# Side-chain substitutions in a minibinder against an HTH cro/C1-type protein

The target is an HTH cro/C1-type domain-containing protein from Cyanobacteriota.

Target sequence: MTLTFDQTKYSQLLMETLPQVIDSEREYERLLAVVEQLHFKSDRTPEEKKLYQLLVTLVELYETEHYPMPEAAPHEILQHIMASSGTRQADLIGILGSSGVVSEVVNGKRAISKSQAKVLADRFKVSPDLFL

Starting binder sequence: SKKLSKKEKAKEIRRLLAVVDKIISNAVKENPDLKDYKPLSLLDVRIIKKSKEELEKIFQELIDILEENGYEIEKEVVETIYEEIFDLL

Nothing here was measured: all structures and effects on binding are computational predictions.

## Trial 1: R15Q and E61D

With R15Q and E61D, the binder is predicted to bind about as well as the starting design, which remains the baseline. Glutamine gives up the salt bridge from R15, in binder helix 1, to target E76, so that pairing appears dispensable. Position 61, in helix 3, makes no lasting contact with either side chain.

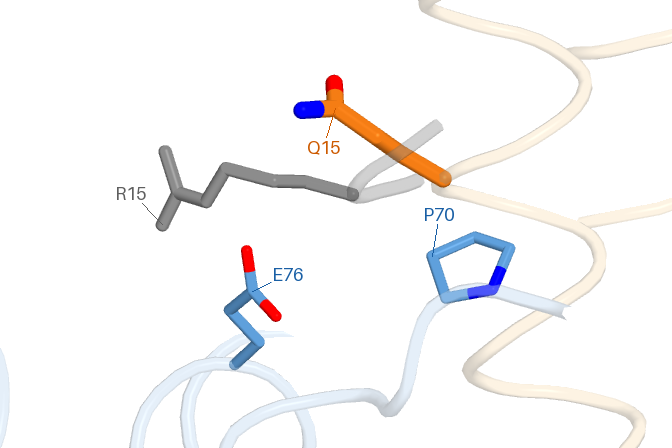
R15Q near target P70 and E76, with the old side chain in gray, the new one in orange and target residues in blue. Dashes in these pictures mark polar contacts in a single prediction; the text follows the consensus of the predictions, so the two can differ.

## Trial 2: E30N, I73F and E74D

E30N, I73F and E74D make a far poorer predicted binder and are discarded. N30 loses the hydrogen bond to target S127. In binder helix 4, F73 reaches beyond target V126 to I81, S85 and F124, while the shorter D74 only grazes V126 and L130. Binder V77 also loses target H80. The bulky ring may displace the helix, though any of the substitutions could be responsible.

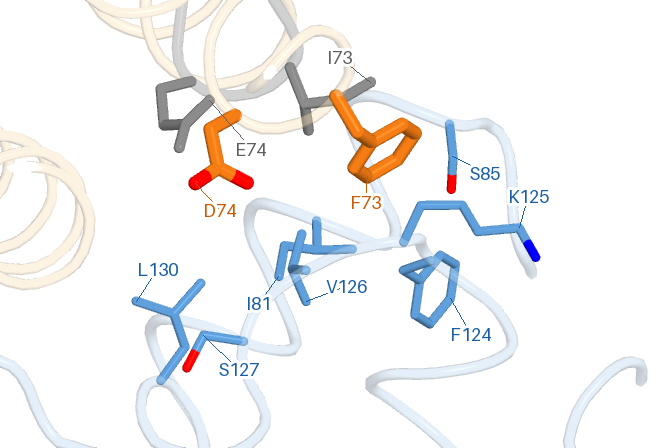
I73F and E74D beside target I81, S85, F124, V126 and L130.

## Trial 3: A10R, N26V and I65K

The design carrying A10R, N26V and I65K is predicted to bind better and becomes the baseline. In helix 1, A10 had no steady contact, whereas arginine forms salt bridges with target E25 and E29 and lies against Y28 and Y67. Binder K7 and K11 also settle onto Y67. V26 keeps the asparagine's contact with target L130 and adds D129, while position 65 stays off the interface. Arginine's fit to an acidic, aromatic patch is a plausible explanation, but it is not tested alone.

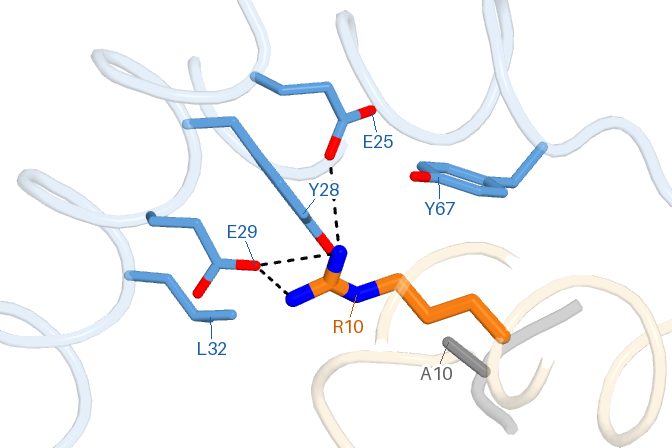
A10R among target E25, Y28, E29 and Y67, with the old binder laid onto the new pose.

## Trial 4: L43K and I73L

Predicted binding hardly changes with L43K and I73L, so the baseline stands. In binder helix 2, L43 rests on target L32, V35 and V56. Lysine loses V35 but keeps the others, presumably through its hydrocarbon stem, and adds V59 and a salt bridge to E60. L73 retains target V126 and trades I81 for S84, S85 and F124.

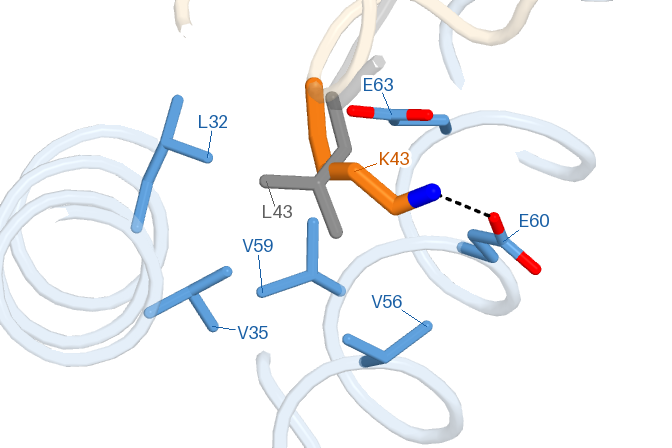
L43K beside target L32, V35, V56, V59 and E60.

## Trial 5: E74Q and E84W

E74Q with E84W is about as likely to bind as the baseline, by the model, and is not kept. Q74 lies against target V126 just as glutamate did, suggesting that the charge is unnecessary. W84 turns a glancing contact with target H80 into real packing, while binder I73 loses V126.

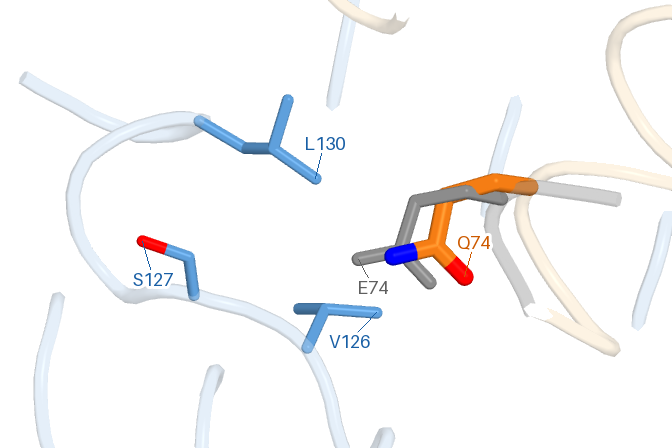
E74Q near target V126, S127 and L130.

## Trial 6: L17K and I47A

L17K and I47A yield a poorer predicted binder and are dropped. L17, in helix 1, lies against target M69, which lysine only brushes. I47, in helix 2, covers target H39 and F40, but alanine reaches only H39. Both substitutions give up hydrophobic packing, which probably explains the decline.

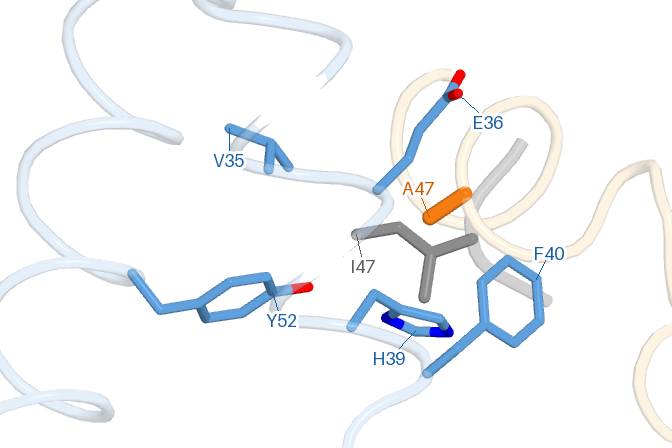
I47A near target E36, H39 and F40.

## Trial 7: R15K and I73M

After R15K and I73M, the design is predicted to bind about equally well, and the baseline is retained. Position 15 is marginal here, only skimming target P70 with either residue. M73 preserves isoleucine's contacts with target I81 and V126 and adds S85, so a flexible hydrophobic chain seems an adequate replacement.

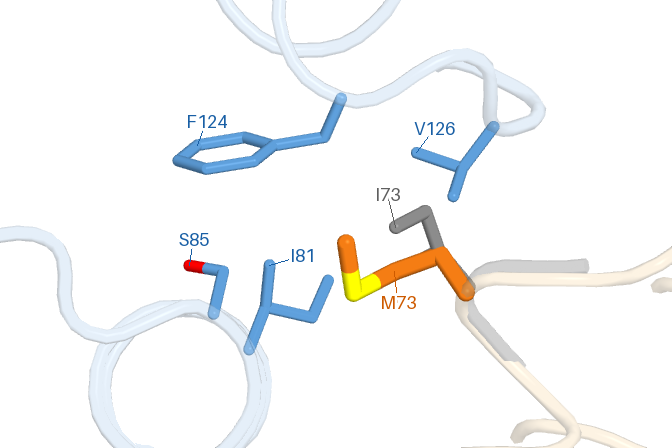
I73M among target I81, S85, F124 and V126.

## Trial 8: R10L and K22T

R10L with K22T is less likely to bind, by the model, and is set aside. Leucine keeps target Y67 but loses Y28 and cannot form arginine's salt bridges to E25 and E29. Further along helix 1, K22 spans target I77 and L130, whereas the short threonine reaches only I77. Lost charge pairing and lost reach may both contribute.

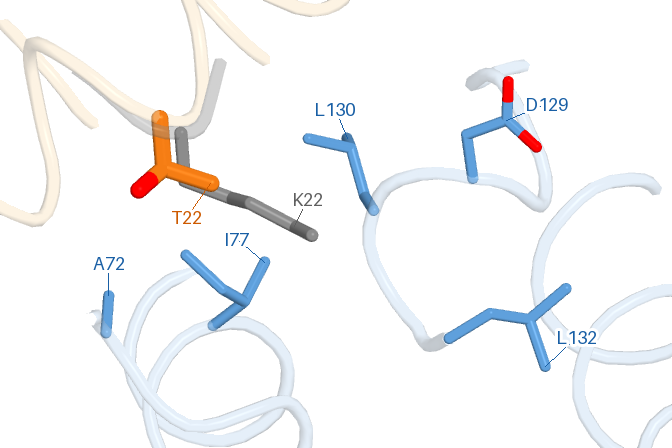
K22T near target I77, D129 and L130.

## Trial 9: K6L, S51L and E74D

The binder with K6L, S51L and E74D is predicted to bind worse and is not adopted. K6 and S51 had only faint contacts, with target E29 and F40 respectively, and neither leucine finds a steady partner. D74 loosens its hold on target V126, and the whole pose shifts. Since glutamine was tolerated at 74, aspartate may simply be too short.

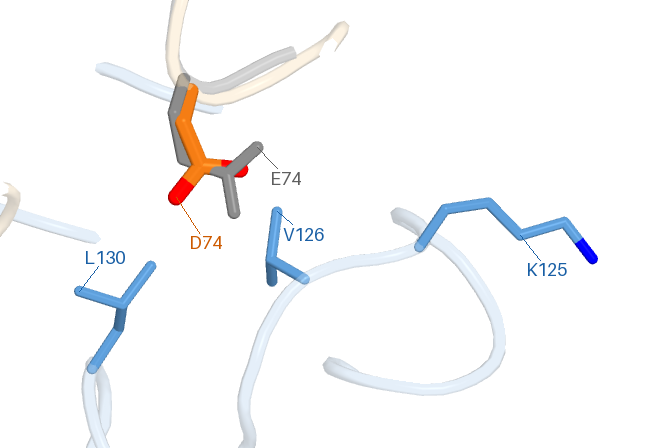
E74D near target V126 and L130, with the old binder laid onto the new pose.

## Trial 10: A18I, P39T and E84Q

A18I, P39T and E84Q give a poorer predicted binder, leaving the baseline in place. I18 extends alanine's contacts with target M69 and P70 to E71 and A72. However, M69 loses both binder L17 and the loop residue at 39, while position 84 still only grazes target H80. Isoleucine may crowd the target loop, or removing proline may loosen the binder's own.

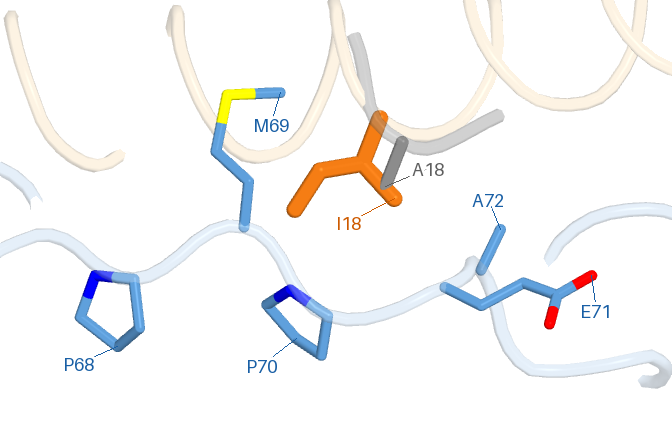
A18I against the target loop from P68 to A72.

## Trial 11: F59S and E76K

F59S and E76K produce a better predicted binder, which becomes the baseline. Position 59, in binder helix 3, has no stable target contact before or after. Position 76, in helix 4, only brushes target S84 as either glutamate or lysine. The contacts do not explain the gain.

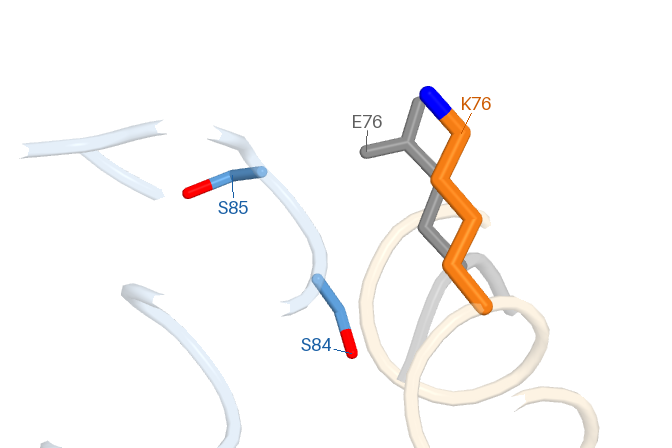
E76K near target S84 and S85.

## Trial 12: R46K and I47R

With R46K and I47R, the design is less likely to bind, by the model, and both are discarded. K46 keeps target L32 but loses arginine's salt bridges to E29 and E36. R47 retains target H39 and exchanges F40 for E36. Binder R10 and K11 also come away from target Y67. Replacing a hydrophobic residue beside F40 with a charged one may be part of the cost.

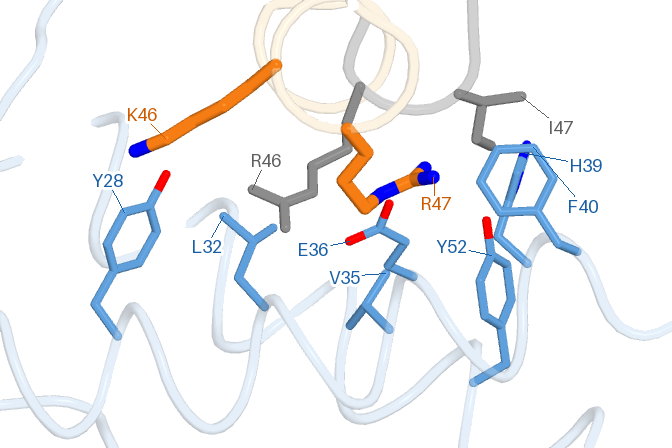
R46K and I47R facing target L32, E36, H39 and F40.

## Trial 13: R46Y and T80N

R46Y and T80N leave predicted binding essentially unchanged and are not carried forward. Y46 lies against target L32 and E36, and a hydrogen bond to E36 replaces the salt bridges. Binder K6 now pairs with target E29, perhaps compensating. N80 preserves threonine's hydrogen bond to target S84.

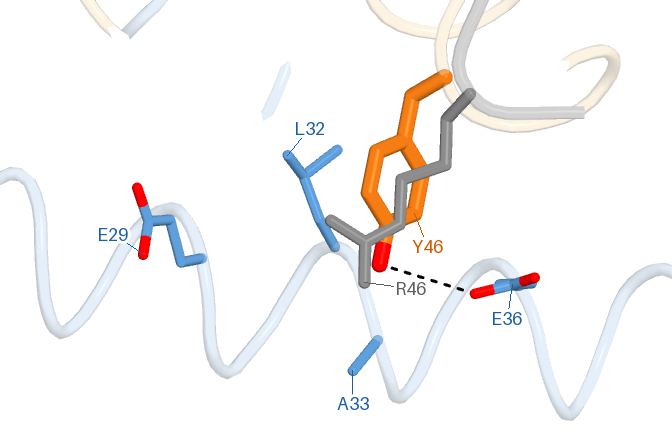
R46Y beside target E29, L32 and E36.

## Trial 14: I73M and T80N

Combining I73M and T80N gives a comparable predicted binder, so the baseline holds. Methionine again adds target S85 to I81 and V126, and asparagine again bonds to target S84. Each seems to do the same job as the residue it replaces.

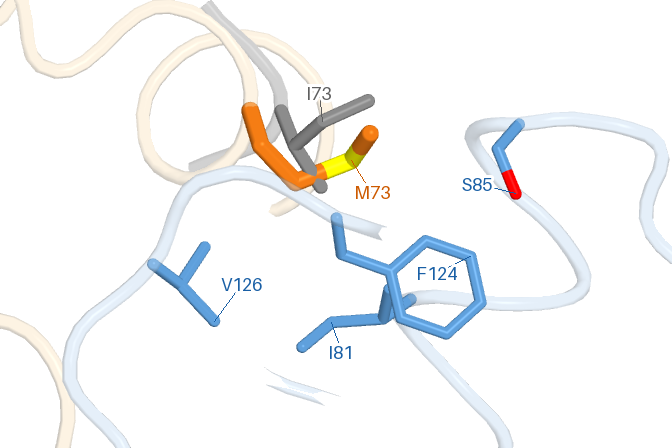
I73M with target I81, S85, F124 and V126.

## Trial 15: K7Q, K29R and R46V

The model finds a design with K7Q, K29R and R46V about as likely to bind, and the baseline stays. Q7 keeps lysine's contacts with target E25 and Y67, and R29 maintains the salt bridge to target D129. V46 retains only target L32. The salt bridges from 46 therefore look optional, which points toward I47R as the likelier problem in trial 12.

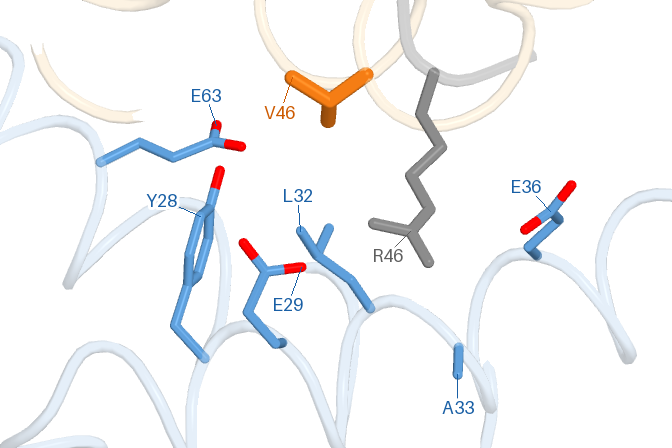
R46V near target E29, L32 and E36.

## Trial 16: K29N, P39I and I81S

K29N, P39I and I81S are predicted to make the design bind worse and are dropped. Neutral N29 loses the salt bridge to target D129. In helix 4, binder I81 rests on target H80, which the small, polar serine hardly reaches. Position 39 skims target M69 either way. The lost charge pair and packing are plausible causes, though the proline may also matter.

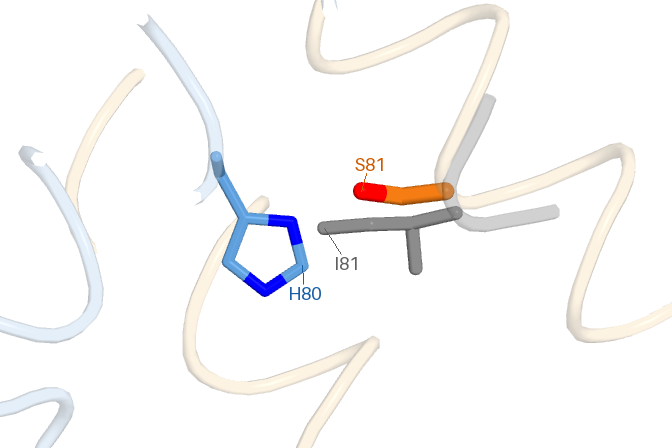
I81S beside target H80.

## Trial 17: I23V, L43G and E84K

A poorer predicted binder results from I23V, L43G and E84K, and none is kept. Positions 23 and 84 remain on the fringes of target L130 and H80, respectively. Glycine removes L43's packing against target V35 and V56, and binder K7 and K11 lose target Y67. L43G is the likeliest cause, since glycine offers no side chain and tends to destabilize helices.

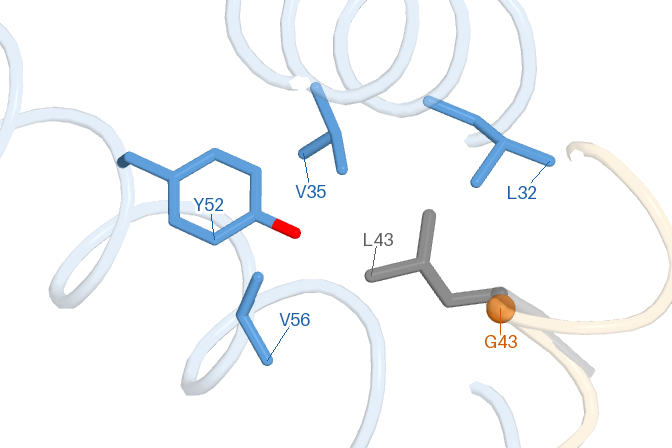
L43G near target L32, V35, Y52 and V56.

## Trial 18: E30P, L42Y and I47F

The design bearing E30P, L42Y and I47F is predicted to bind worse, so the baseline is unchanged. P30 loses a faint contact with target S127 and may strain helix 1. Y42 keeps target E63 but loses Y67. F47 adds target V35 and E36 to H39 and F40, yet binder L43 loses V35 and binder K50 loses its salt bridge to E36. The larger ring may be displacing its neighbors.

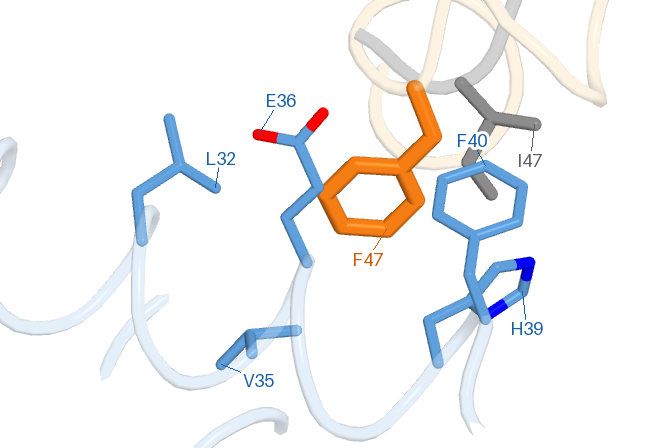
I47F among target V35, E36, H39 and F40.

## Trial 19: K11M and V19I

K11M and V19I make no clear difference to predicted binding and are not retained. M11 lies against target Y67 as lysine did, suggesting that the chain matters more than the charge. I19 adds target E76 to valine's contacts with I77 and H80, while binder T80 loses its hydrogen bond to target S84.

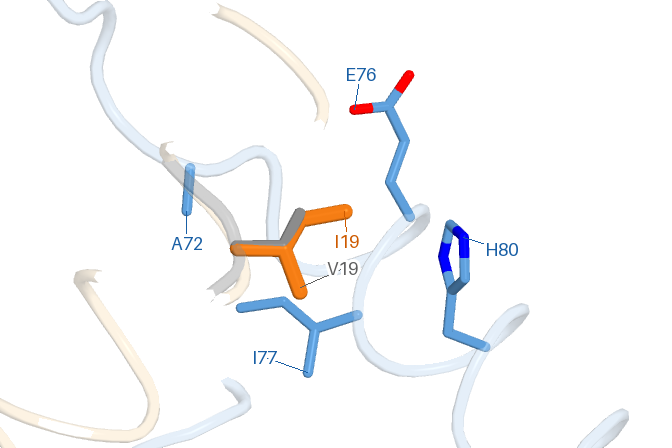
V19I near target E76, I77 and H80.

## The resulting design

The best design is the baseline from trial 11, carrying A10R, N26V, F59S, I65K and E76K. It is predicted to bind better than the starting design, and its interface is modelled with confidence.

Final binder sequence: SKKLSKKEKRKEIRRLLAVVDKIISVAVKENPDLKDYKPLSLLDVRIIKKSKEELEKISQELIDKLEENGYEIEKKVVETIYEEIFDLL

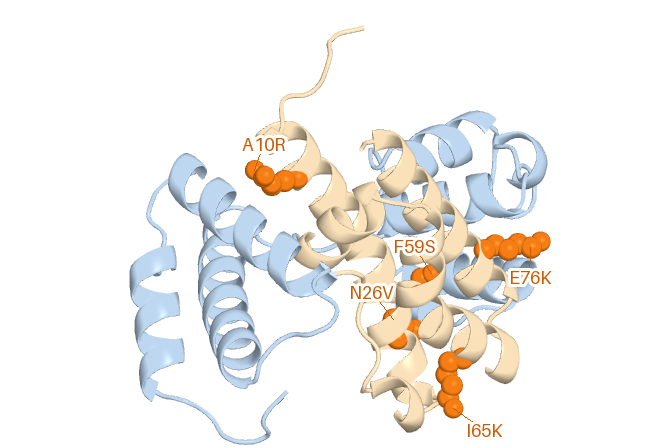
The final complex, with the target in pale blue, the binder in pale orange and side chains that differ from the start as orange spheres.

## What this target wants from a binder

Binder helices 1, 2 and 4 carry the interface. Because substitutions were tested in groups, preferences at single positions are inferences.

In helix 1, the predictions favor arginine at 10, facing target E25, E29, Y28 and Y67, with long side chains at 7, 11 and 14 against Y67. Leucine at 17 and a small residue at 18 suit the loop around target M69, and valine or isoleucine at 19 suits I77 and H80. A long chain at 22 and valine at 26 cover target L130, while a positive charge at 29 pairs with D129.

In helix 2, they favor leucine at 42 against target Y67, a substantial aliphatic chain at 43 against V56, and isoleucine at 47 against H39 and F40. Position 46 tolerates varied residues that touch target L32. In helix 4, they favor isoleucine, leucine or methionine at 73 and glutamate or glutamine at 74, both by target V126. Hydrophobic residues at 77 and 81 meet target H80, and threonine or asparagine at 80 bonds to S84.

The predictions argue against shortening side chains at 22, 43, 47, 74 or 81, removing the charge at 10 or 29, and replacing binder P39 or E30. Extra bulk also calls for caution: I18, F47 and F73 each touch more of the target, yet each belongs to a poorer predicted binder.